A tryptophan on one helix of the HTH-type transcriptional regulator SutR was the landmark of this binding site, and the starting 71-residue minibinder gathered several side chains around it. All structures and binding changes described here were computed by a model, and none was measured.

Target sequence: MLIRMDVAQVVGTTVRRLRSSAGISLADLAEACGIGKTTLHGIEQGQGNPTLSTLWALATALHVPLGELLEPRAAPVEVVRAVDERPVVTGDAVTARLLHRIGARGTVEVYDLDIADANQVSDAHLDGVEECLVLVDGRVTTGPADAPVELGPGDSVRFGGNRPHVYRGHGGENRAVLLMCYPET

Starting binder: DLSEEETLERFLDFYLAWQQGEPIRLNERTLALFSAFRRSRSPEDMRSLPPAEKEALREAVAEFERQRAAQ

This is the structural model for those sequences.
């Protein structure tokens, strides 16, 4: 499966990098994970298909969250075209199409939004999550449910996503770009 | 009935489809579960989720598999 082959190479590259950076021998890491040295070598070469249990053992031993093992760090130039089929998150008013995921000291997800003439209340996210919304076209009310703000085209707002927040479009077509910023774990 | 371990293995497949840009559909609750999943460092982090979130995780896996079956 192409998805598994691509992920296996990311995992292998990342495990080798983290192990080398920490100065841990292949034998010691394999022992810490409860797997054979040959198995770990295969994983580092991108030729393994580690179970979720093995991935967590690696995450624990290398002191990183699971996502760091699974997500590419070096990004080529990436283009998302308007017509491309992409993952979509839907709510009562918002259709959010994932454009990019950017790894740094945490993760930034970039979405384009179509915000209907309706109201959406989103539950609080984890502590430390920030949202930045830039309105491209239309008129939108957004922000913490107890302190919402109205935006016109070109306006932007940043607010903590760690409490209930709203999205409401006002008539016509409402288009925005949203950055969801997750903290480093 | 899938075990918790089997459910989480299937949830990994869903997460990877999301990560790879497959045009799947999901809701905000599933997105929050992805956030918890990628931040996890051990199985205990997922096993300690509240029962309502564990049920939402099972529902997310079921929905993903329905989407895959329709392809």

That tryptophan, target W56, shared a hydrophobic patch with target L52 and L66, and the site extended to a strand at target V88 to T90. Below, residues belong to the binder unless marked as target. Each mutant was compared with the parent, meaning the best design up to that point.

## Mutant 1: Y15, S42, P43

Y15→I, S42→F and P43→L ranked far lower, and the complex could not be modelled reliably. In the parent, Y15 lay against target L70 and hydrogen-bonded to target E71, a bond isoleucine's side chain cannot make. P43 had rested on target W56 with S42 nearby, so larger residues may have crowded the tryptophan.

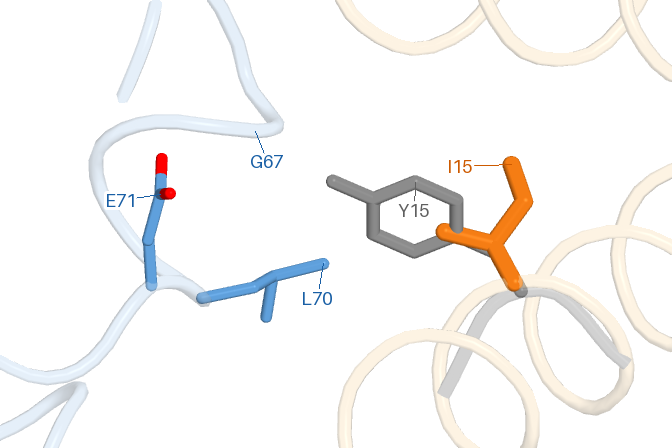
Y15→I near target G67, L70 and E71, with the old side chain gray, the new one orange and target residues blue. Only one of the repeated predictions is pictured each time, with dashes for its possible hydrogen bonds; only those that persist from model to model count as bonds in the text.

## Mutant 2: Q19, R25, F37

Q19→N, R25→N and F37→T were predicted to diminish binding. N19 kept the old contacts and added a hydrogen bond to target R101, while position 25 stayed peripheral. The likelier cost was at position 37, where phenylalanine had covered target L52, W56 and L66, and the small threonine only grazed the last.

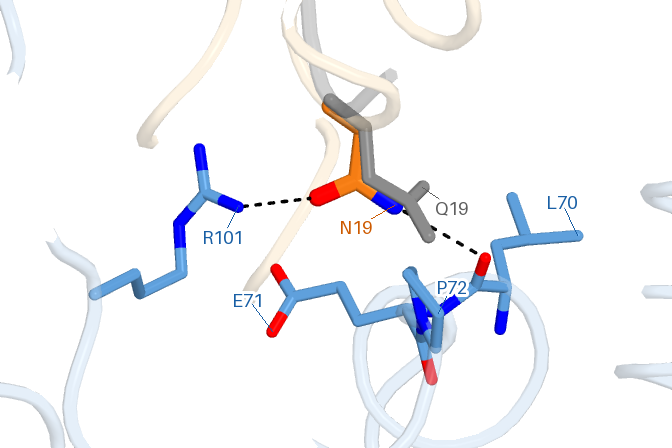
Q19→N beside target L70, E71 and R101.

## Mutant 3: E22, F37, M46

With E22→D, F37→E and M46→L, predicted binding was greatly reduced, and no dependable pose emerged. E22 had hardly reached the target, whereas F37 and M46 both touched target W56. Burying a carboxylate in that hydrophobic patch would be expensive, making E37 my main suspect.

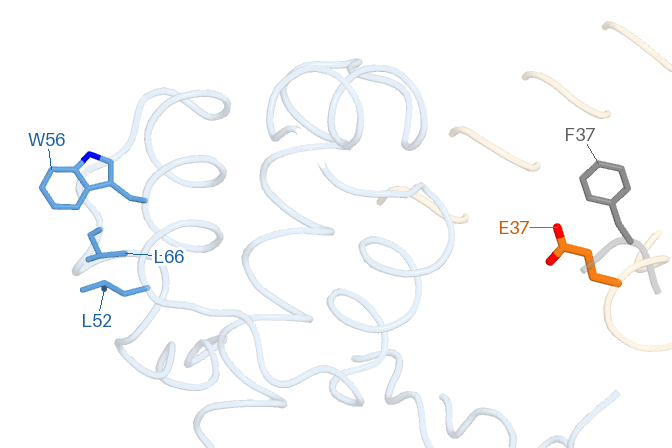
F37→E with target L52, W56 and L66.

## Mutant 4: L16, L26, R38

L16→A, L26→F and R38→L were inferior by the score. Alanine nearly lost touch with target V7, and L38 kept the backbone hydrogen bond to target G67 but not the one to target L66. F26 preserved the strand contacts. Y15 also lost its bond to target E71, so several small losses may have added up.

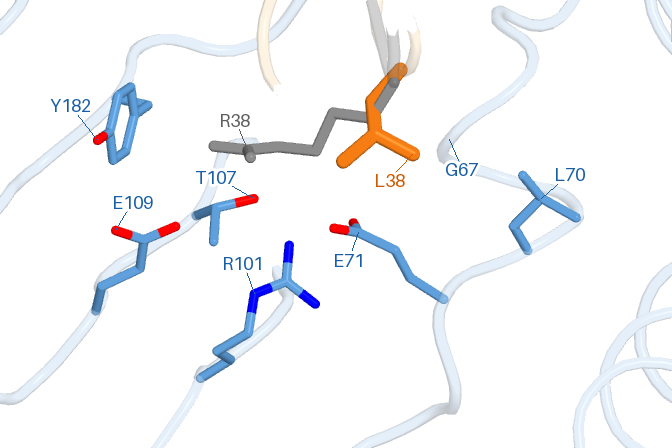
R38→L among target G67, E71, R101 and T107.

## Mutant 5: L8, L12, R38

L8→Y, L12→E and R38→H were predicted to be very harmful, leaving the binder's placement uncertain. The two leucines of helix 1 had met target W56 and L52 respectively, while R38 bonded through its backbone. A charge at position 12 probably suited that nonpolar surface poorly.

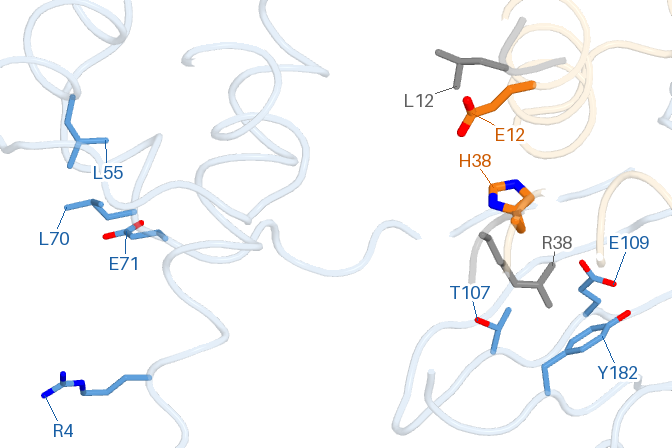
R38→H and L12→E with target R4, L55, L70 and E71.

## Mutant 6: L8, L31, P43

The combination of L8→K, L31→Y and P43→F ranked far lower. Where L31 had made only glancing contact, Y31 hydrogen-bonded to target E109, Y111 and Y182. F43 stayed on target W56, but K8 gave up leucine's contact with it. These contacts do not readily explain so large a drop.

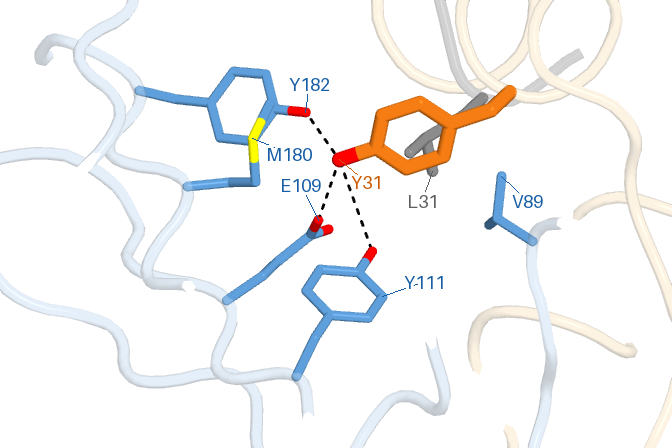
L31→Y beside target V89, E109, Y111 and Y182.

## Mutant 7: L16, F37, R41

Predicted binding was reduced by L16→T, F37→W and R41→S. T16 still reached target V7, but W37 no longer met target L52, and neither did L12. R41 had lain along target V64 and P65 and hydrogen-bonded to target T60 and H63. Serine only skimmed that stretch, presumably because it was too short.

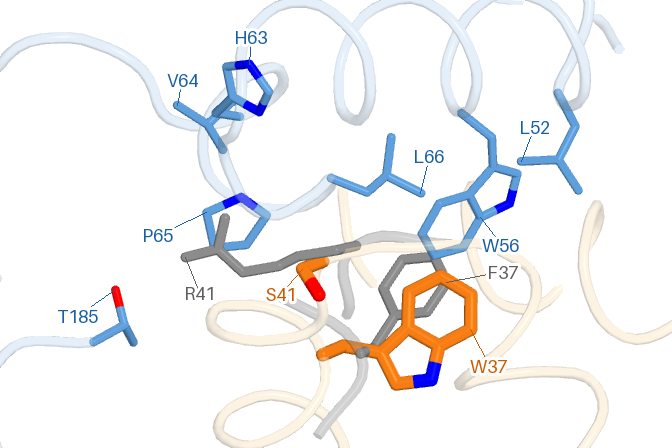
R41→S and F37→W with target L52, W56 and H63 to L66.

## Mutant 8: E28, R39, S42

E28→H, R39→L and S42→W were far inferior by the score and gave no trustworthy complex. In helix 2, E28 had hydrogen-bonded to target S122, and R39 to the backbone of target P183. Disrupting those polar links, or adding bulk near target W56, could have been responsible.

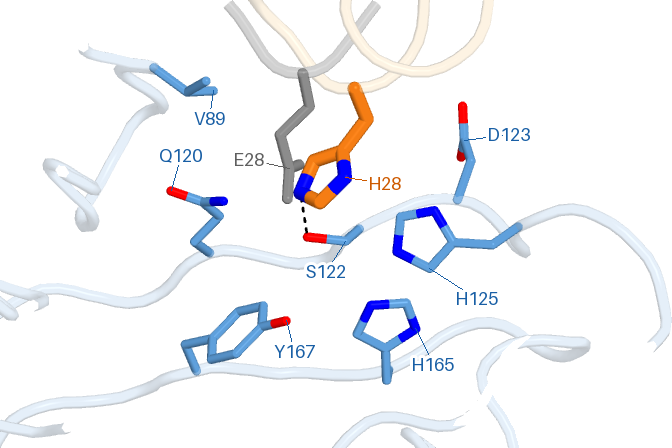
E28→H near target S122, H125 and Y167.

## Mutant 9: L16, S35, R39

L16→Q, S35→A and R39→M left predicted binding essentially unchanged, and the parent was retained. Q16 stayed on target V7 and added a hydrogen bond to the backbone of target R4, while A35 still touched target Y182. M39 remained against target T185 without arginine's bond to target P183. Gains and losses may have cancelled.

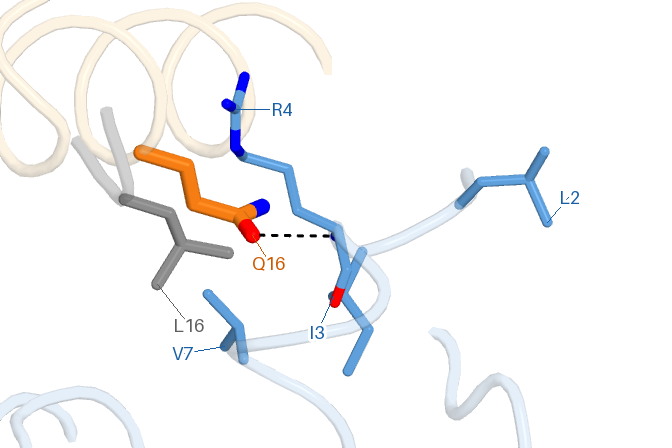
L16→Q next to target I3, R4 and V7.

## Mutant 10: R25, R39, S40

R25→L, R39→L and S40→V were predicted to diminish binding sharply, with no reliable pose to inspect. R25 had been marginal, but S40 had hydrogen-bonded to both target W56 and the backbone of target L66. Valine lacks serine's hydroxyl and may have fitted this loop badly, and leucine could not replace the side-chain hydrogen bonding of R39.

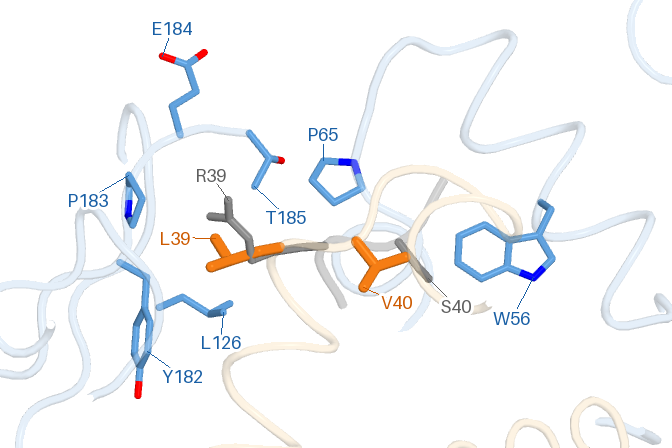
R39→L and S40→V with target W56, P65, P183 and T185.

## Mutant 11: I24, R25, E28

I24→L, R25→H and E28→L ranked lower. L24 kept the backbone bond to target V88, and H25 settled against the same valine. L28 exchanged glutamate's hydrogen bond to target S122 for nonpolar contact with target V89, which may have been a poor trade.

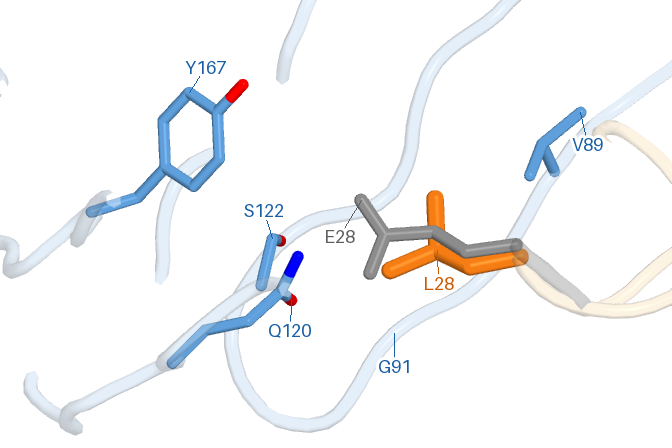
E28→L near target V89, S122 and Y167.

## Mutant 12: L26, S42, P43

L26→N, S42→I and P43→F were predicted to be strongly harmful, and the binder could not be placed with confidence. L26 had paired with target V88 and T90 through backbone atoms, which asparagine also has. Every replacement of P43 so far had accompanied a large drop, suggesting that compact, rigid proline mattered beside target W56.

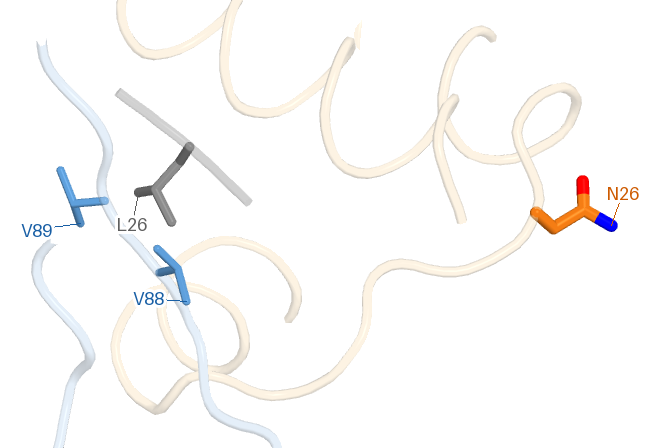
L26→N by target V88 and V89, with the mutant laid onto the parent's pose.

## Mutant 13: L16, R41, S42

By the score, L16→Y, R41→Y and S42→D were inferior. Y16 still met target V7, and D42 remained peripheral. Y41 preserved the packing on target V64 and P65 but lost the bond to the backbone of target H63, hinting that arginine's polar tip counted too. Q19 and R38 also each lost a hydrogen bond.

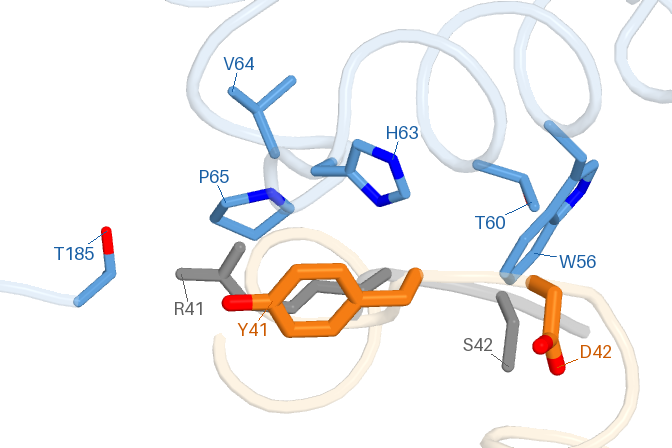
R41→Y and S42→D with target W56, T60 and H63 to P65.

## Mutant 14: E9, S35, R41

After E9→F, S35→M and R41→M, predicted binding was severely reduced and the pose was unresolved. E9 had hydrogen-bonded to the backbone of target L52, and R41 to that of target H63, roles that nonpolar side chains are unlikely to fill. M35 may also have been bulky against target Y182.

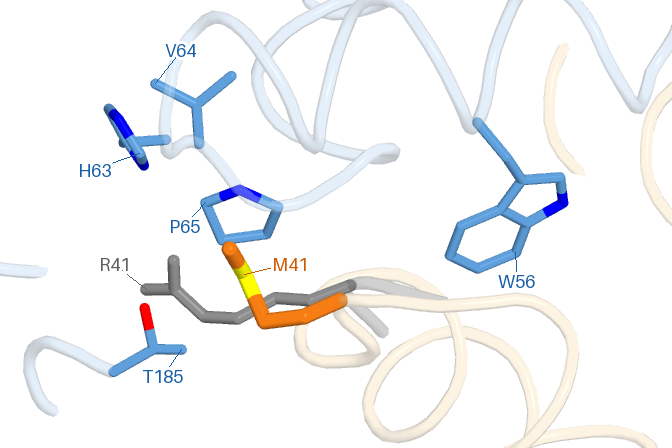
R41→M beside target H63, V64 and P65.

## Mutant 15: Q20, P23, S42

Q20→S, P23→A and S42→T were predicted to boost binding, and this mutant became the parent. S20 gave up contact with target I3, A23 sat on target E85 and R86 as proline had, and T42 only brushed target W56 and T60. Q19 lost its bond to target L70. The contacts leave the gain unexplained.

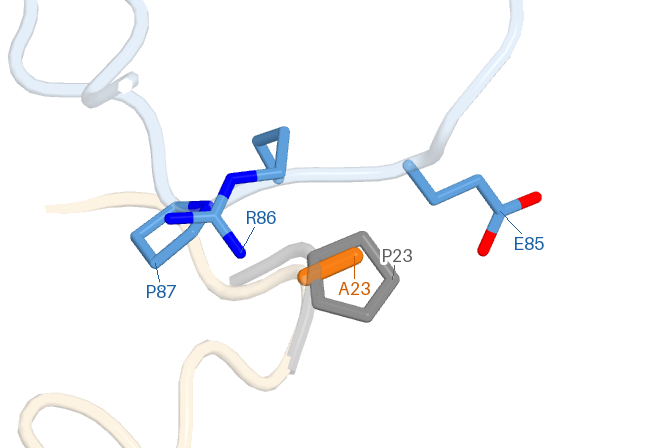
P23→A against target E85, R86 and P87.

## Mutant 16: E9, W18, Q19

E9→L, W18→Q and Q19→I ranked lower than the new parent. W18 had spread across target P87, V89, L98 and Y111, whereas glutamine found no lasting contact, plausibly the main cost. L9 lost the hydrogen bond to target L52, and I19 traded contacts with target E71 and R101 for packing on target L70.

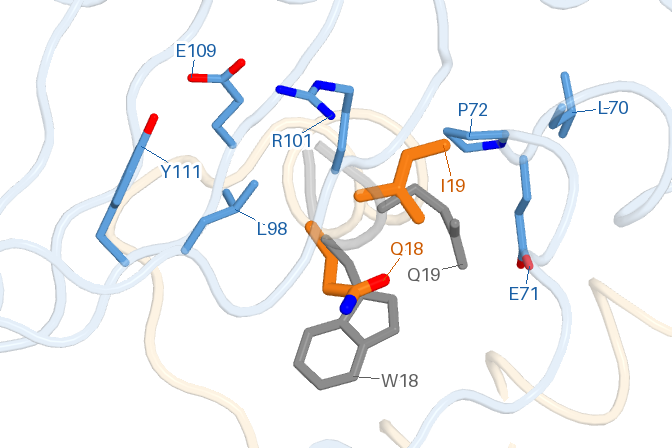
W18→Q and Q19→I among target L70, E71, L98, R101 and Y111.

## Mutant 17: R25, N27, F37

R25→V, N27→Q and F37→Y were much inferior by the score. V25 stayed marginal, Q27 gained a hydrogen bond to target T90, and Y37 kept phenylalanine's contacts with target L52 and L66, although E9 lost its bond to target L52. A hydroxyl may have been unwelcome in the hydrophobic patch, but the contacts hardly account for the size of the drop.

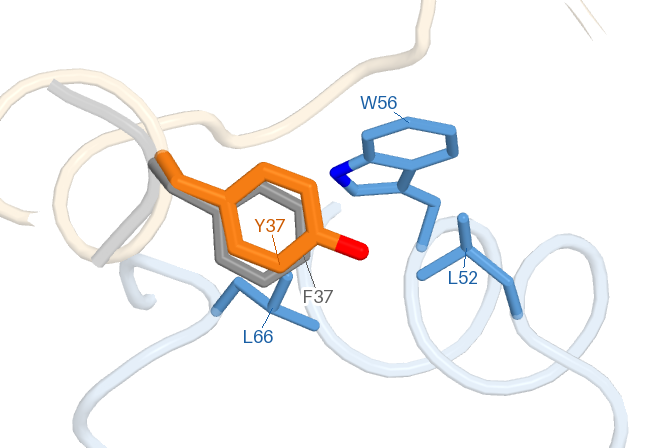
F37→Y with target L52, W56 and L66.

## Mutant 18: F14, L26, S35

With F14→L, L26→G and S35→D, predicted binding was improved, and all three mutations were kept. Position 14 had no stable target contact before or after, while D35 came to rest on target Y182. Position 26 shifted its backbone bonds from target V88 and T90 to target T90 and G91. Glycine's flexibility may have eased that pairing, though no mutant tested it alone.

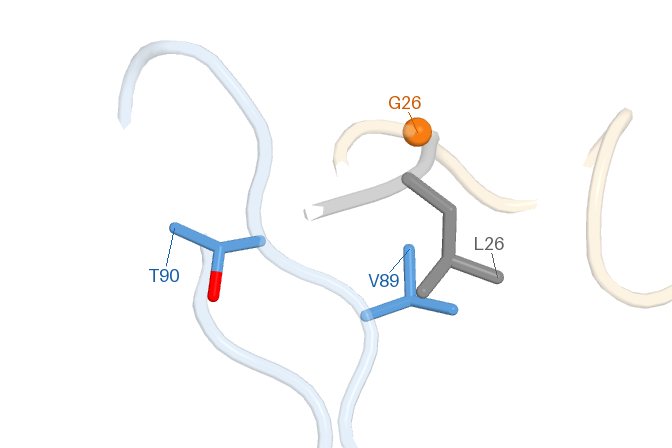
L26→G by target V89 and T90, with the old binder laid onto the new pose.

## The final design and what the predictions favored

Mutant 18 was the best overall and ranked far higher than the start, carrying F14→L, Q20→S, P23→A, L26→G, S35→D and S42→T.

Final binder: DLSEEETLERFLDLYLAWQSGEAIRGNERTLALFDAFRRSRTPEDMRSLPPAEKEALREAVAEFERQRAAQ

Its confidently predicted interface included salt bridges from R25 to target D92 and from R38 to target E71, along with new packing on target H125 and L126.

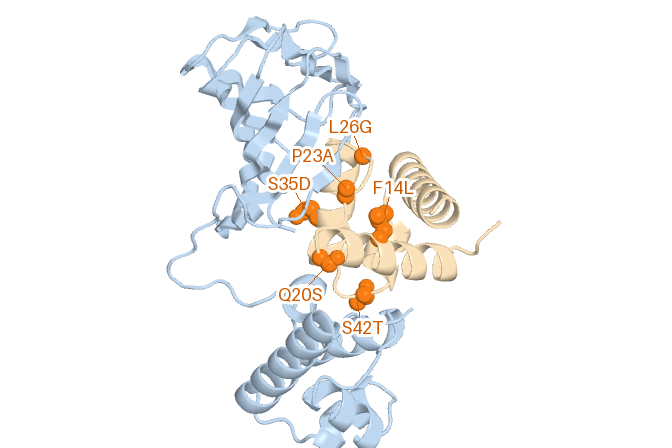
The whole final complex, with the target pale blue, the binder pale orange and side chains that differ from the start as orange spheres.

Because mutations always came in groups, preferences at single positions are inferences. The predictions favored nonpolar cover for target L52, W56 and L66, supplied by L8, L12, F37, P43 and M46, and a large aromatic at position 18 against target V89 and L98. Around these, they favored hydrogen-bonding side chains: glutamate at 9 and 28, tyrosine at 15, serine at 40 and arginine at 41. Beside the target strand, backbone pairing appeared to matter more than bulk, and small residues were accepted at 23 and 26.

The changes to avoid, by these predictions, were charges at 8 or 12, replacements for F37 or P43, and nonpolar substitutes at 9, 28, 40 or 41.